We start with a nanobody, a single antibody domain of 116 residues, set against the ubiquitin-like protein ATG12 from Triparma laevis. Every structure here is computed, and every gain or loss in binding is a prediction that has not been measured.

The target sequence is: MSEAASSSTPPAPPPNPPDPKVKIYLMPVGSAPILKRSKFKVSASSPWSQLVMFVRKQLALAPDASLHLYLGSAFSPNMDEQVGGLSECFRVGEELQVQYSIQEAWG

The starting nanobody is: QVQLVESGGGLVQPGGRLRLSCAASGFTGTFYLHQWYRQSPGTERELVAAIYKINDQTDYGDSVKGRFTISRDNAKTTVYLEMNSLKPEDTATYYCSAESGTTQYWGRGTQVTVSS

Folding the sequences together gives this model.
């Protein structure tokens, strides 16, 4: 028995969902080094953790150095928060402005 | 259970080209960084190319800039290295690497030999 779904001209696969982008602006705070690339677009579905890991890798931090990324001068998102939702709440103009700072563990 | 498998290596003449592929299986998370490394006998392993998931930023070793291109497919599950204008000094075992969190995964390597 051919199913009616297959005989009624099966619907095309759903179109790819839109891939909205968020403009990111990474801003050093305190003694944090300036990044080579501080502005770029990311998928709104990107988790915060991807941004954190990118910045750690770009700064080549020592394993014991602390890196903090935050919004609105003090808010540190959970690692699984999506950048799109954060942008809706925290963007400045067209950009999600993300501060980063380094706290060295050496005493 | 994570496996990275390289393919596309072989023997080519100087000036030739190859396309290496790296396929991942057994992983349910997200890789944040894919890299190609290479190593010749008697040398240290060197970074050839890198691509970051978040913004598609690419980085290349100085000896391969302008000749090699790293890319990902639309599904973001396969990573490629297009190798053009190959020279005998590009002869090496090429390894795919991917990072998720603090864990780095490695493939077993594929041999590229550039010789007349």
């Amino acid at each position: 028995m051919s199913e009616a779904a297959s005989s009624s001209t099966p619907p095309a696969p759903p179109p790819n969902p839109p891939d909205p982008k968020v403009k990111i602006y990474l801003m050093p705070v305190g003694s944090a080094p300036i990044l080579k690339r501080s502005k770029f677009k990311v998928s709104a579905s990107s988790p915060w953790s991807q941004l954190v890991m990118f910045v750690r890798k770009q700064l080549a931090l020592a394993p014991d150095a602390s890196l903090h990324l935050y919004l609105g001068s003090a808010f540190s998102p959970n690692m699984d928060e999506q950048v799109g939702g954060l942008s809706e709440c925290f963007r400045v103009g067209e950009e999600l402005q993300v501060q980063y700072s380094i706290q060295e563990a050496w005493g | 259970q994570v496996q990275l498998v390289e393919s596309g290596g072989g023997l080519v003449q100087p000036g030739g080209r190859l396309r290496l592929s790296c396929a991942a299986s057994g992983f349910t998370g997200t890789f944040y960084l894919h890299q190609w490394y290479r190593q010749s006998p008697g040398t240290e392993r060197e970074l050839v190319a890198a691509i970051y998931k978040i913004n598609d930023q690419t980085d290349y070793g100085d000896s391969v800039k302008g000749r090699f291109t790293i890319s990902r497919d639309n599904a973001k599950t396969t990573v490629y290295l297009e190798m053009n204008s190959l020279k005998p000094e590009d002869t090496a075992t090429y390894y795919c690497s991917a990072e998720s969190g603090t864990t780095q995964y490695w493939g077993r390597g594929t041999q590229v030999t550039v010789s007349s």

Residues are numbered straight along each chain, with no antibody numbering scheme. The nanobody sits mainly on a target helix that presents Q50, L51, M53, F54, K57 and Q58, with the strand residues F40 and V42 alongside. From the binder's CDR1, Y32 rests on Q50 and M53, and L33 on K57. CDR2 surrounds the target's F54 with Y52, I54, N55 and Q57, while E99 in CDR3 forms a salt bridge with K57.

Each design makes one change to the parent, the best design so far, and is compared with it.

## Design 1: L33A

We first shorten the binder's L33, which lies against the target's K57, to alanine. This is predicted to destabilize the complex severely. No reliable binding pose emerges, so there are no new contacts to inspect. Lysine has a long hydrocarbon stem beneath its charge, and a methyl group probably covers too little of it.

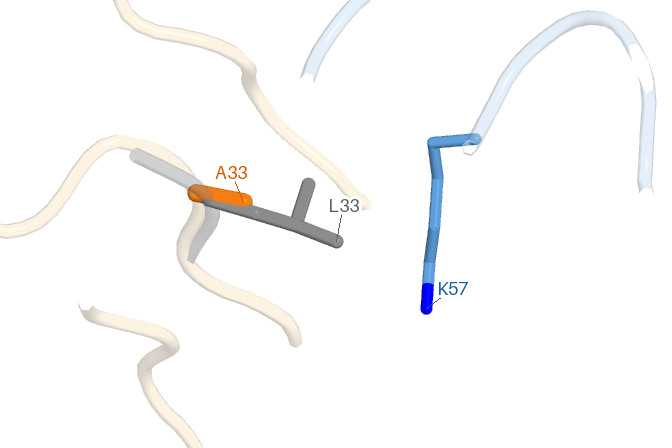
L33A is laid onto the parent's pose beside K57, with the old side chain gray, the new one orange and the target's residues blue, as in all the close-ups. Each close-up shows one of several predicted models, with close polar atoms joined by dashes; the text goes by what most predictions agree on, which may be fewer bonds.

## Design 2: E99L

Next, the binder's E99, the salt bridge partner of the target's K57, becomes leucine. The modelled interaction gets much weaker, and the nanobody can no longer be placed with confidence. A greasy side chain may be a poor match for a spot so near a positive charge, though this change alone cannot tell us whether the bridge itself matters.

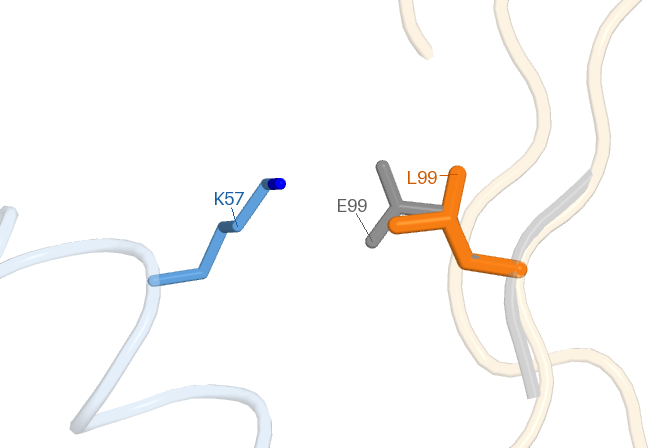
E99L is overlaid on the parent's pose, with the target's K57.

## Design 3: Y32D

The binder's Y32 leans on Q50 and M53 of the target helix. Putting aspartate there is predicted to destabilize the complex greatly. The pose becomes uncertain, plausibly because a short, charged group offers methionine none of the broad nonpolar surface that a ring does.

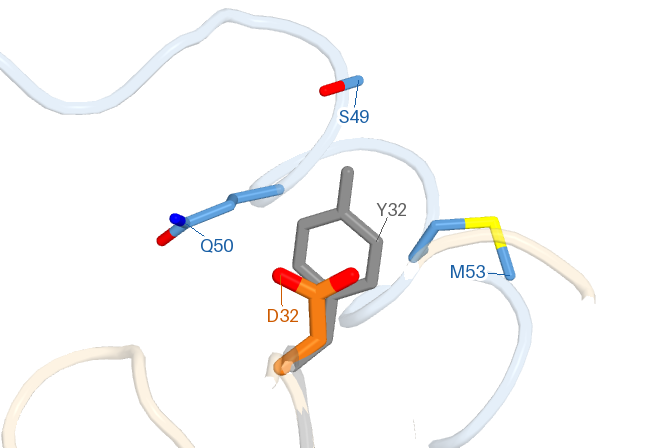
Y32D is shown on the parent's pose near the target's S49, Q50 and M53.

## Design 4: Y52V

In CDR2, Y52 packs against the target's F54 and K57 and hydrogen bonds to Q58. With valine in its place, the modelled interaction is far weaker, and no dependable pose is found. Valine is hydrophobic, but it lacks both the ring's reach and a hydrogen bonding group. We cannot separate those losses here.

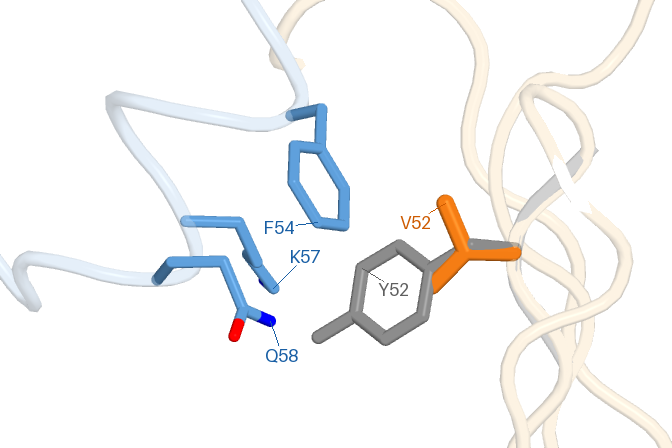
Y52V is superimposed on the parent's pose, with the target's F54, K57 and Q58.

## Design 5: Y32S

Back at the binder's Y32, over the target's Q50 and M53, we try serine. Again the prediction is a large destabilization, with no convincing pose. Serine is neutral, so charge alone is unlikely to explain the aspartate result. Both exchange a ring for a small polar group.

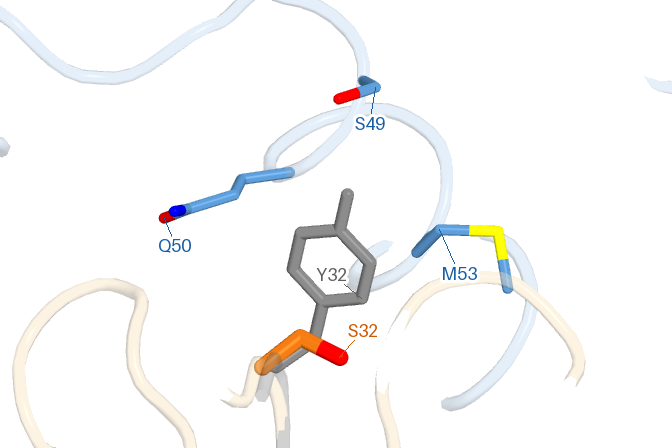
Y32S is placed on the parent's pose alongside the target's S49, Q50 and M53.

## Design 6: L33Q

Now glutamine replaces the binder's L33, the leucine against the target's K57. The modelled interaction weakens sharply, and the nanobody's placement is unresolved. Glutamine has the length that alanine lacks, which suggests that this position needs nonpolar character as well as size.

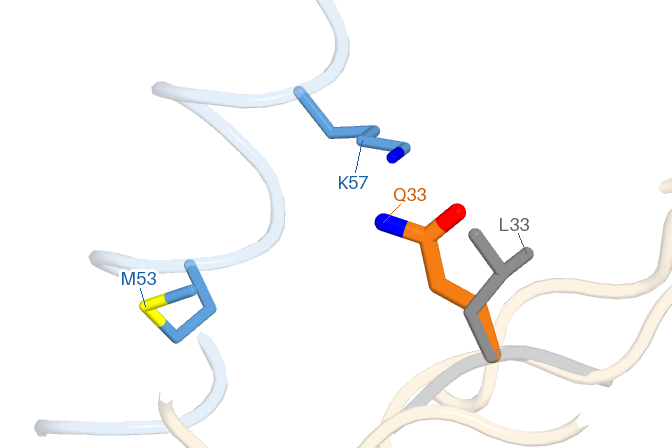
L33Q is laid over the parent's pose, with the target's M53 and K57.

## Design 7: E99D

This change keeps the negative charge of the binder's E99, which pairs with the target's K57, but shortens the side chain by one carbon. It is predicted to stabilize the complex, and E99D becomes the new parent.

Yet D99 makes no steady contact with the target, and the binder's Y32 loses its contact with Q50. The contacts don't explain the gain. Taken with the leucine result, it suggests that an acidic residue suits this spot without needing a lasting salt bridge.

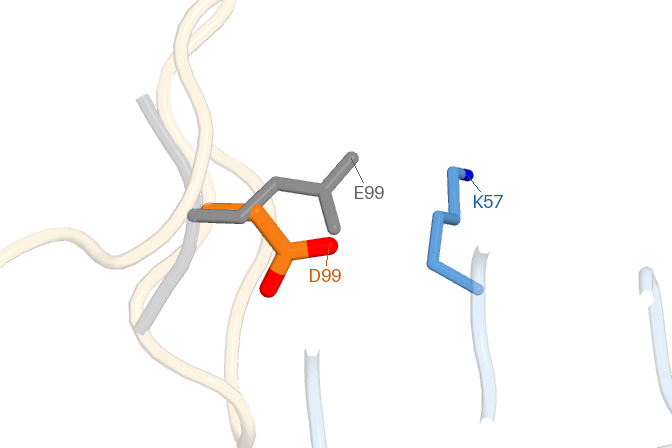
E99D is shown with the target's K57.

## Design 8: Y32A

In the new parent, the binder's Y32 touches the target's M53 and K57. When it is cut back to alanine, the modelled interaction gets weaker.

A32 still reaches M53, but no longer K57. Elsewhere in the binder, I54 picks up the target's S46 and D99 picks up M53, while N55 loses F40. The interface seems to shift without making up for the missing ring.

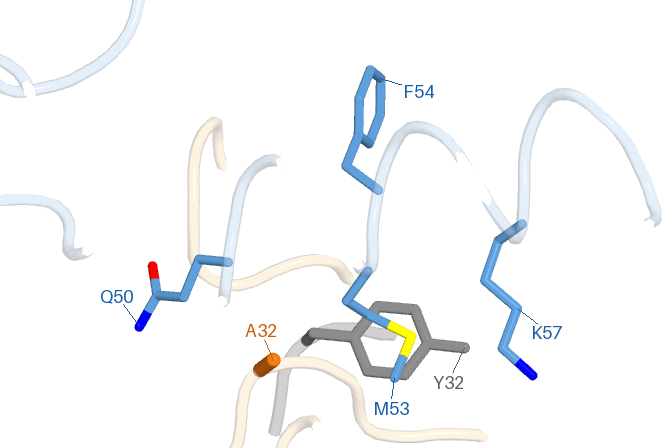
Y32A appears among the target's Q50, M53, F54 and K57.

## Design 9: I54L

The binder's I54 sits in a largely hydrophobic patch formed by the target's V42, Q50, L51 and F54. Changing it to its isomer, leucine, is predicted to stabilize the complex, so we carry I54L forward with E99D.

L54 keeps all those neighbors and also reaches the target's F40. Leucine branches one carbon farther from the backbone, which probably lets the same volume fit the patch better.

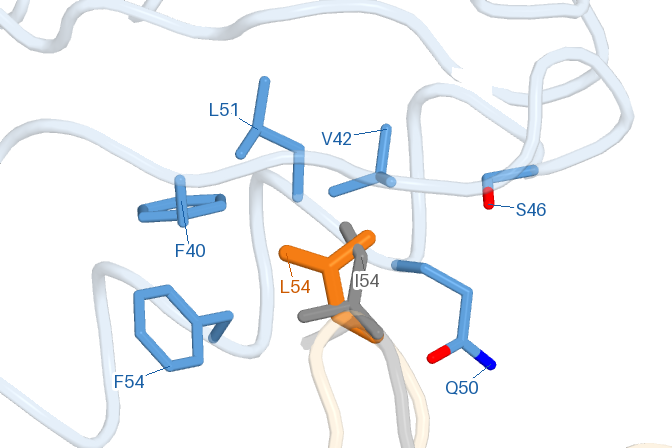
I54L is shown with the target's F40, V42, S46, Q50, L51 and F54.

## Design 10: Q57E

The binder's Q57 lies on the target's F54 and hydrogen bonds to Q58. Glutamate, nearly the same shape, is predicted to destabilize the complex strongly, and leaves no trustworthy pose. It cannot donate a hydrogen bond as the amide can, and it would put a charge against an aromatic ring. Either could be responsible.

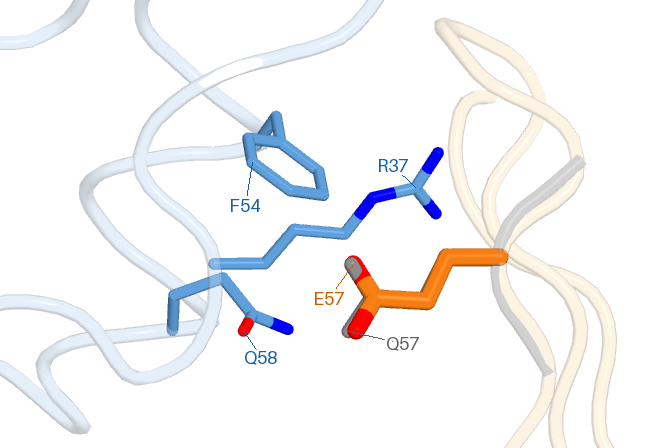
Q57E is overlaid on the parent's pose, with the target's R37, F54 and Q58.

## Design 11: T102N

T102, in the binder's CDR3, has no steady contact with the target. Asparagine here makes the modelled interaction weaker. N102 has no steady contact either, so the cause is unclear, though an effect on the loop's shape is possible.

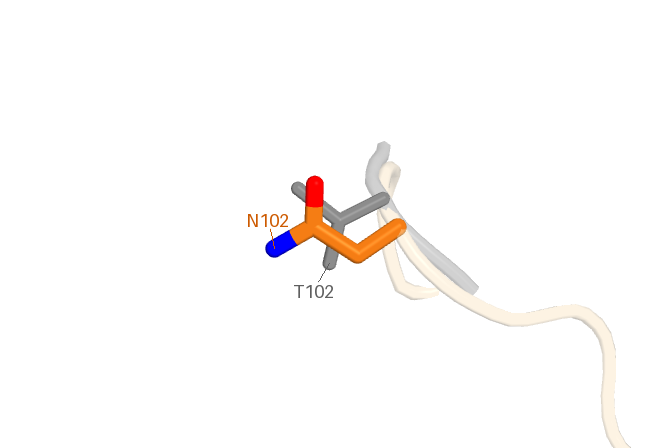
T102N is shown with no target residue close enough to draw.

## Design 12: L54N

We return to the binder's L54, nestled among the target's F40, V42, Q50, L51 and F54, and substitute asparagine. The change is predicted to destabilize the complex heavily, and no firm pose remains. Asparagine is branched like leucine, but burying its amide here would likely cost hydrogen bonds to water with little in return.

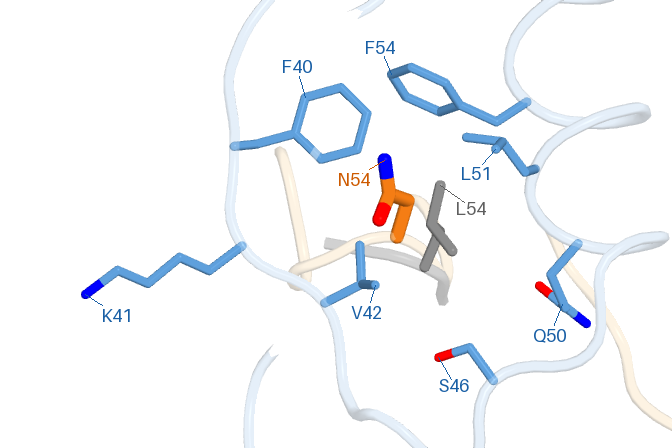
L54N is set on the parent's pose among the target's F40, K41, V42, S46, Q50, L51 and F54.

## Design 13: Y32T

In the current parent, the binder's Y32 packs only on the target's M53. With threonine, the modelled interaction gets much weaker. T32 merely grazes Q50 and M53. Like the other small replacements, it appears unable to supply the ring's packing surface.

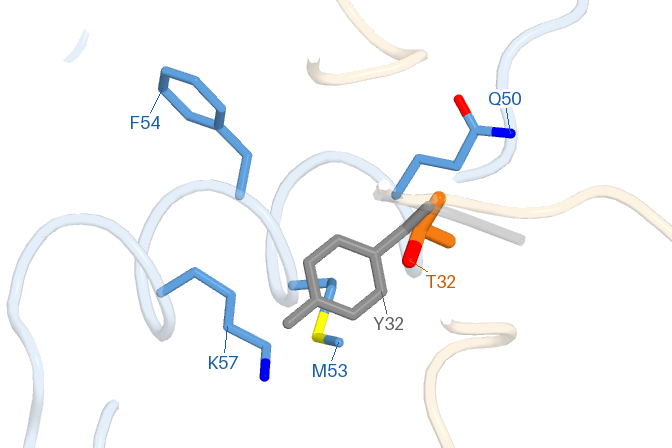
Y32T is shown with the target's Q50, M53, F54 and K57.

## Design 14: Q57S

Serine now stands in for the binder's Q57, which touches the target's F54 and hydrogen bonds to Q58. A large destabilization of the complex is predicted.

S57 loses both partners and instead meets R37, in a target loop. That arginine also gains a hydrogen bond to the backbone of the binder's T58 and a salt bridge with its D59. These additions apparently cannot replace what glutamine does at the helix. More polar contacts need not mean stronger predicted binding.

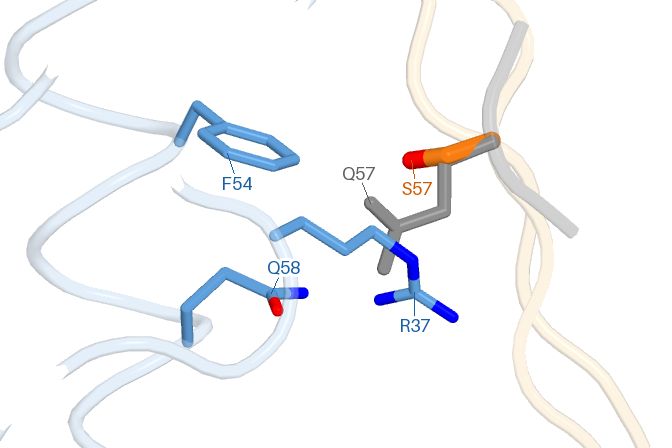
Q57S appears with the target's R37, F54 and Q58.

## Design 15: L54F

Here the binder's L54, in the patch of target residues F40, V42, Q50, L51 and F54, grows into phenylalanine. The modelled interaction becomes far weaker, and the pose is in doubt. The ring is hydrophobic, but probably too bulky or rigid for a space that accepts leucine and isoleucine.

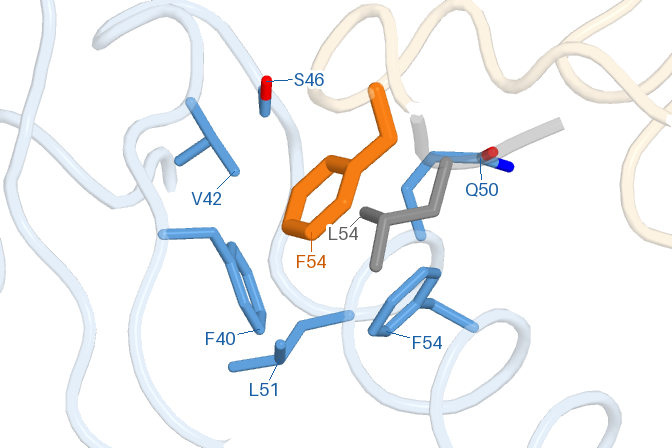
L54F is shown with the target's F40, V42, S46, Q50, L51 and F54.

## Design 16: Y32F

The binder's Y32, resting on the target's M53, loses just its hydroxyl to become phenylalanine. This is predicted to stabilize the complex, and we keep it.

F32 packs on both M53 and K57. The ring seems to be the useful part, and without the hydroxyl it may settle more easily against the methionine and the lysine's stem.

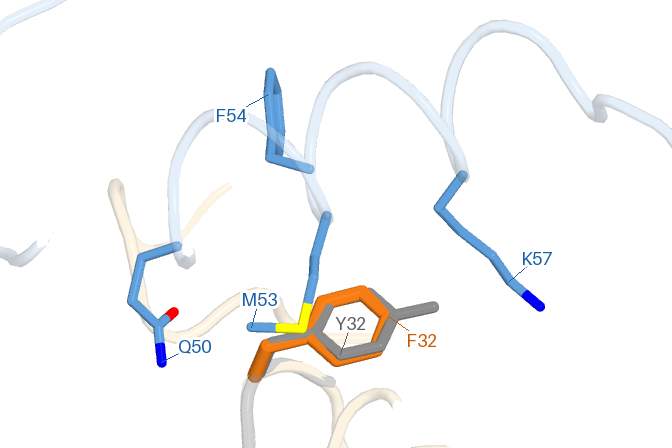
Y32F is shown beside the target's Q50, M53, F54 and K57.

## What the target asks for

The best design overall carries Y32F, I54L and E99D. Its modelled interaction is far stronger than the starting design's, and its interface is predicted with confidence.

Its sequence is: QVQLVESGGGLVQPGGRLRLSCAASGFTGTFFLHQWYRQSPGTERELVAAIYKLNDQTDYGDSVKGRFTISRDNAKTTVYLEMNSLKPEDTATYYCSADSGTTQYWGRGTQVTVSS

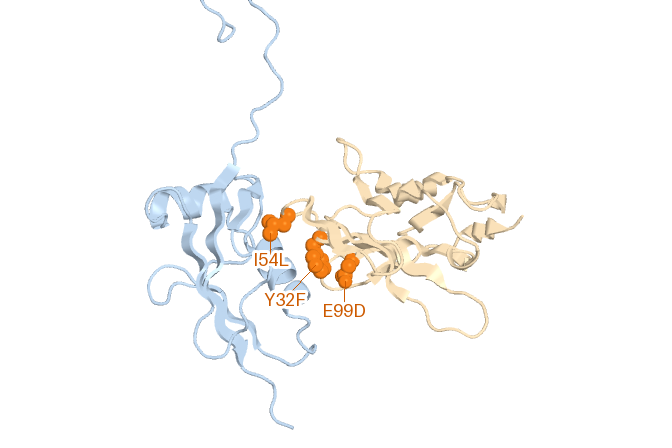
The whole final complex has the target in pale blue and the binder in pale orange, with side chains that differ from the start as orange spheres.

The predictions favor a binder that covers the target's helix and neighboring strand with well fitted nonpolar side chains, with CDR1 and CDR2 carrying the interface. Binder position 32 prefers an aromatic ring, phenylalanine above tyrosine, over the target's M53 and K57, and position 33 prefers leucine against that same lysine. Position 54 needs a medium aliphatic side chain, best leucine, for the patch around the target's F40, V42, L51 and F54.

The binder's Y52 and Q57 are worth keeping, since each combines packing on the target's F54 with a hydrogen bond to Q58. Its N55 also touches the target's F40 and F54, but is untested. In CDR3, the predictions favor aspartate at 99 and threonine over asparagine at 102, although neither holds a steady contact.

They argue against small or polar replacements at binder positions 32 and 33, valine at 52, an amide or a ring at 54, glutamate or serine at 57, and leucine at 99. Nor do they reward giving up contacts on the target's helix for new ones with its R37.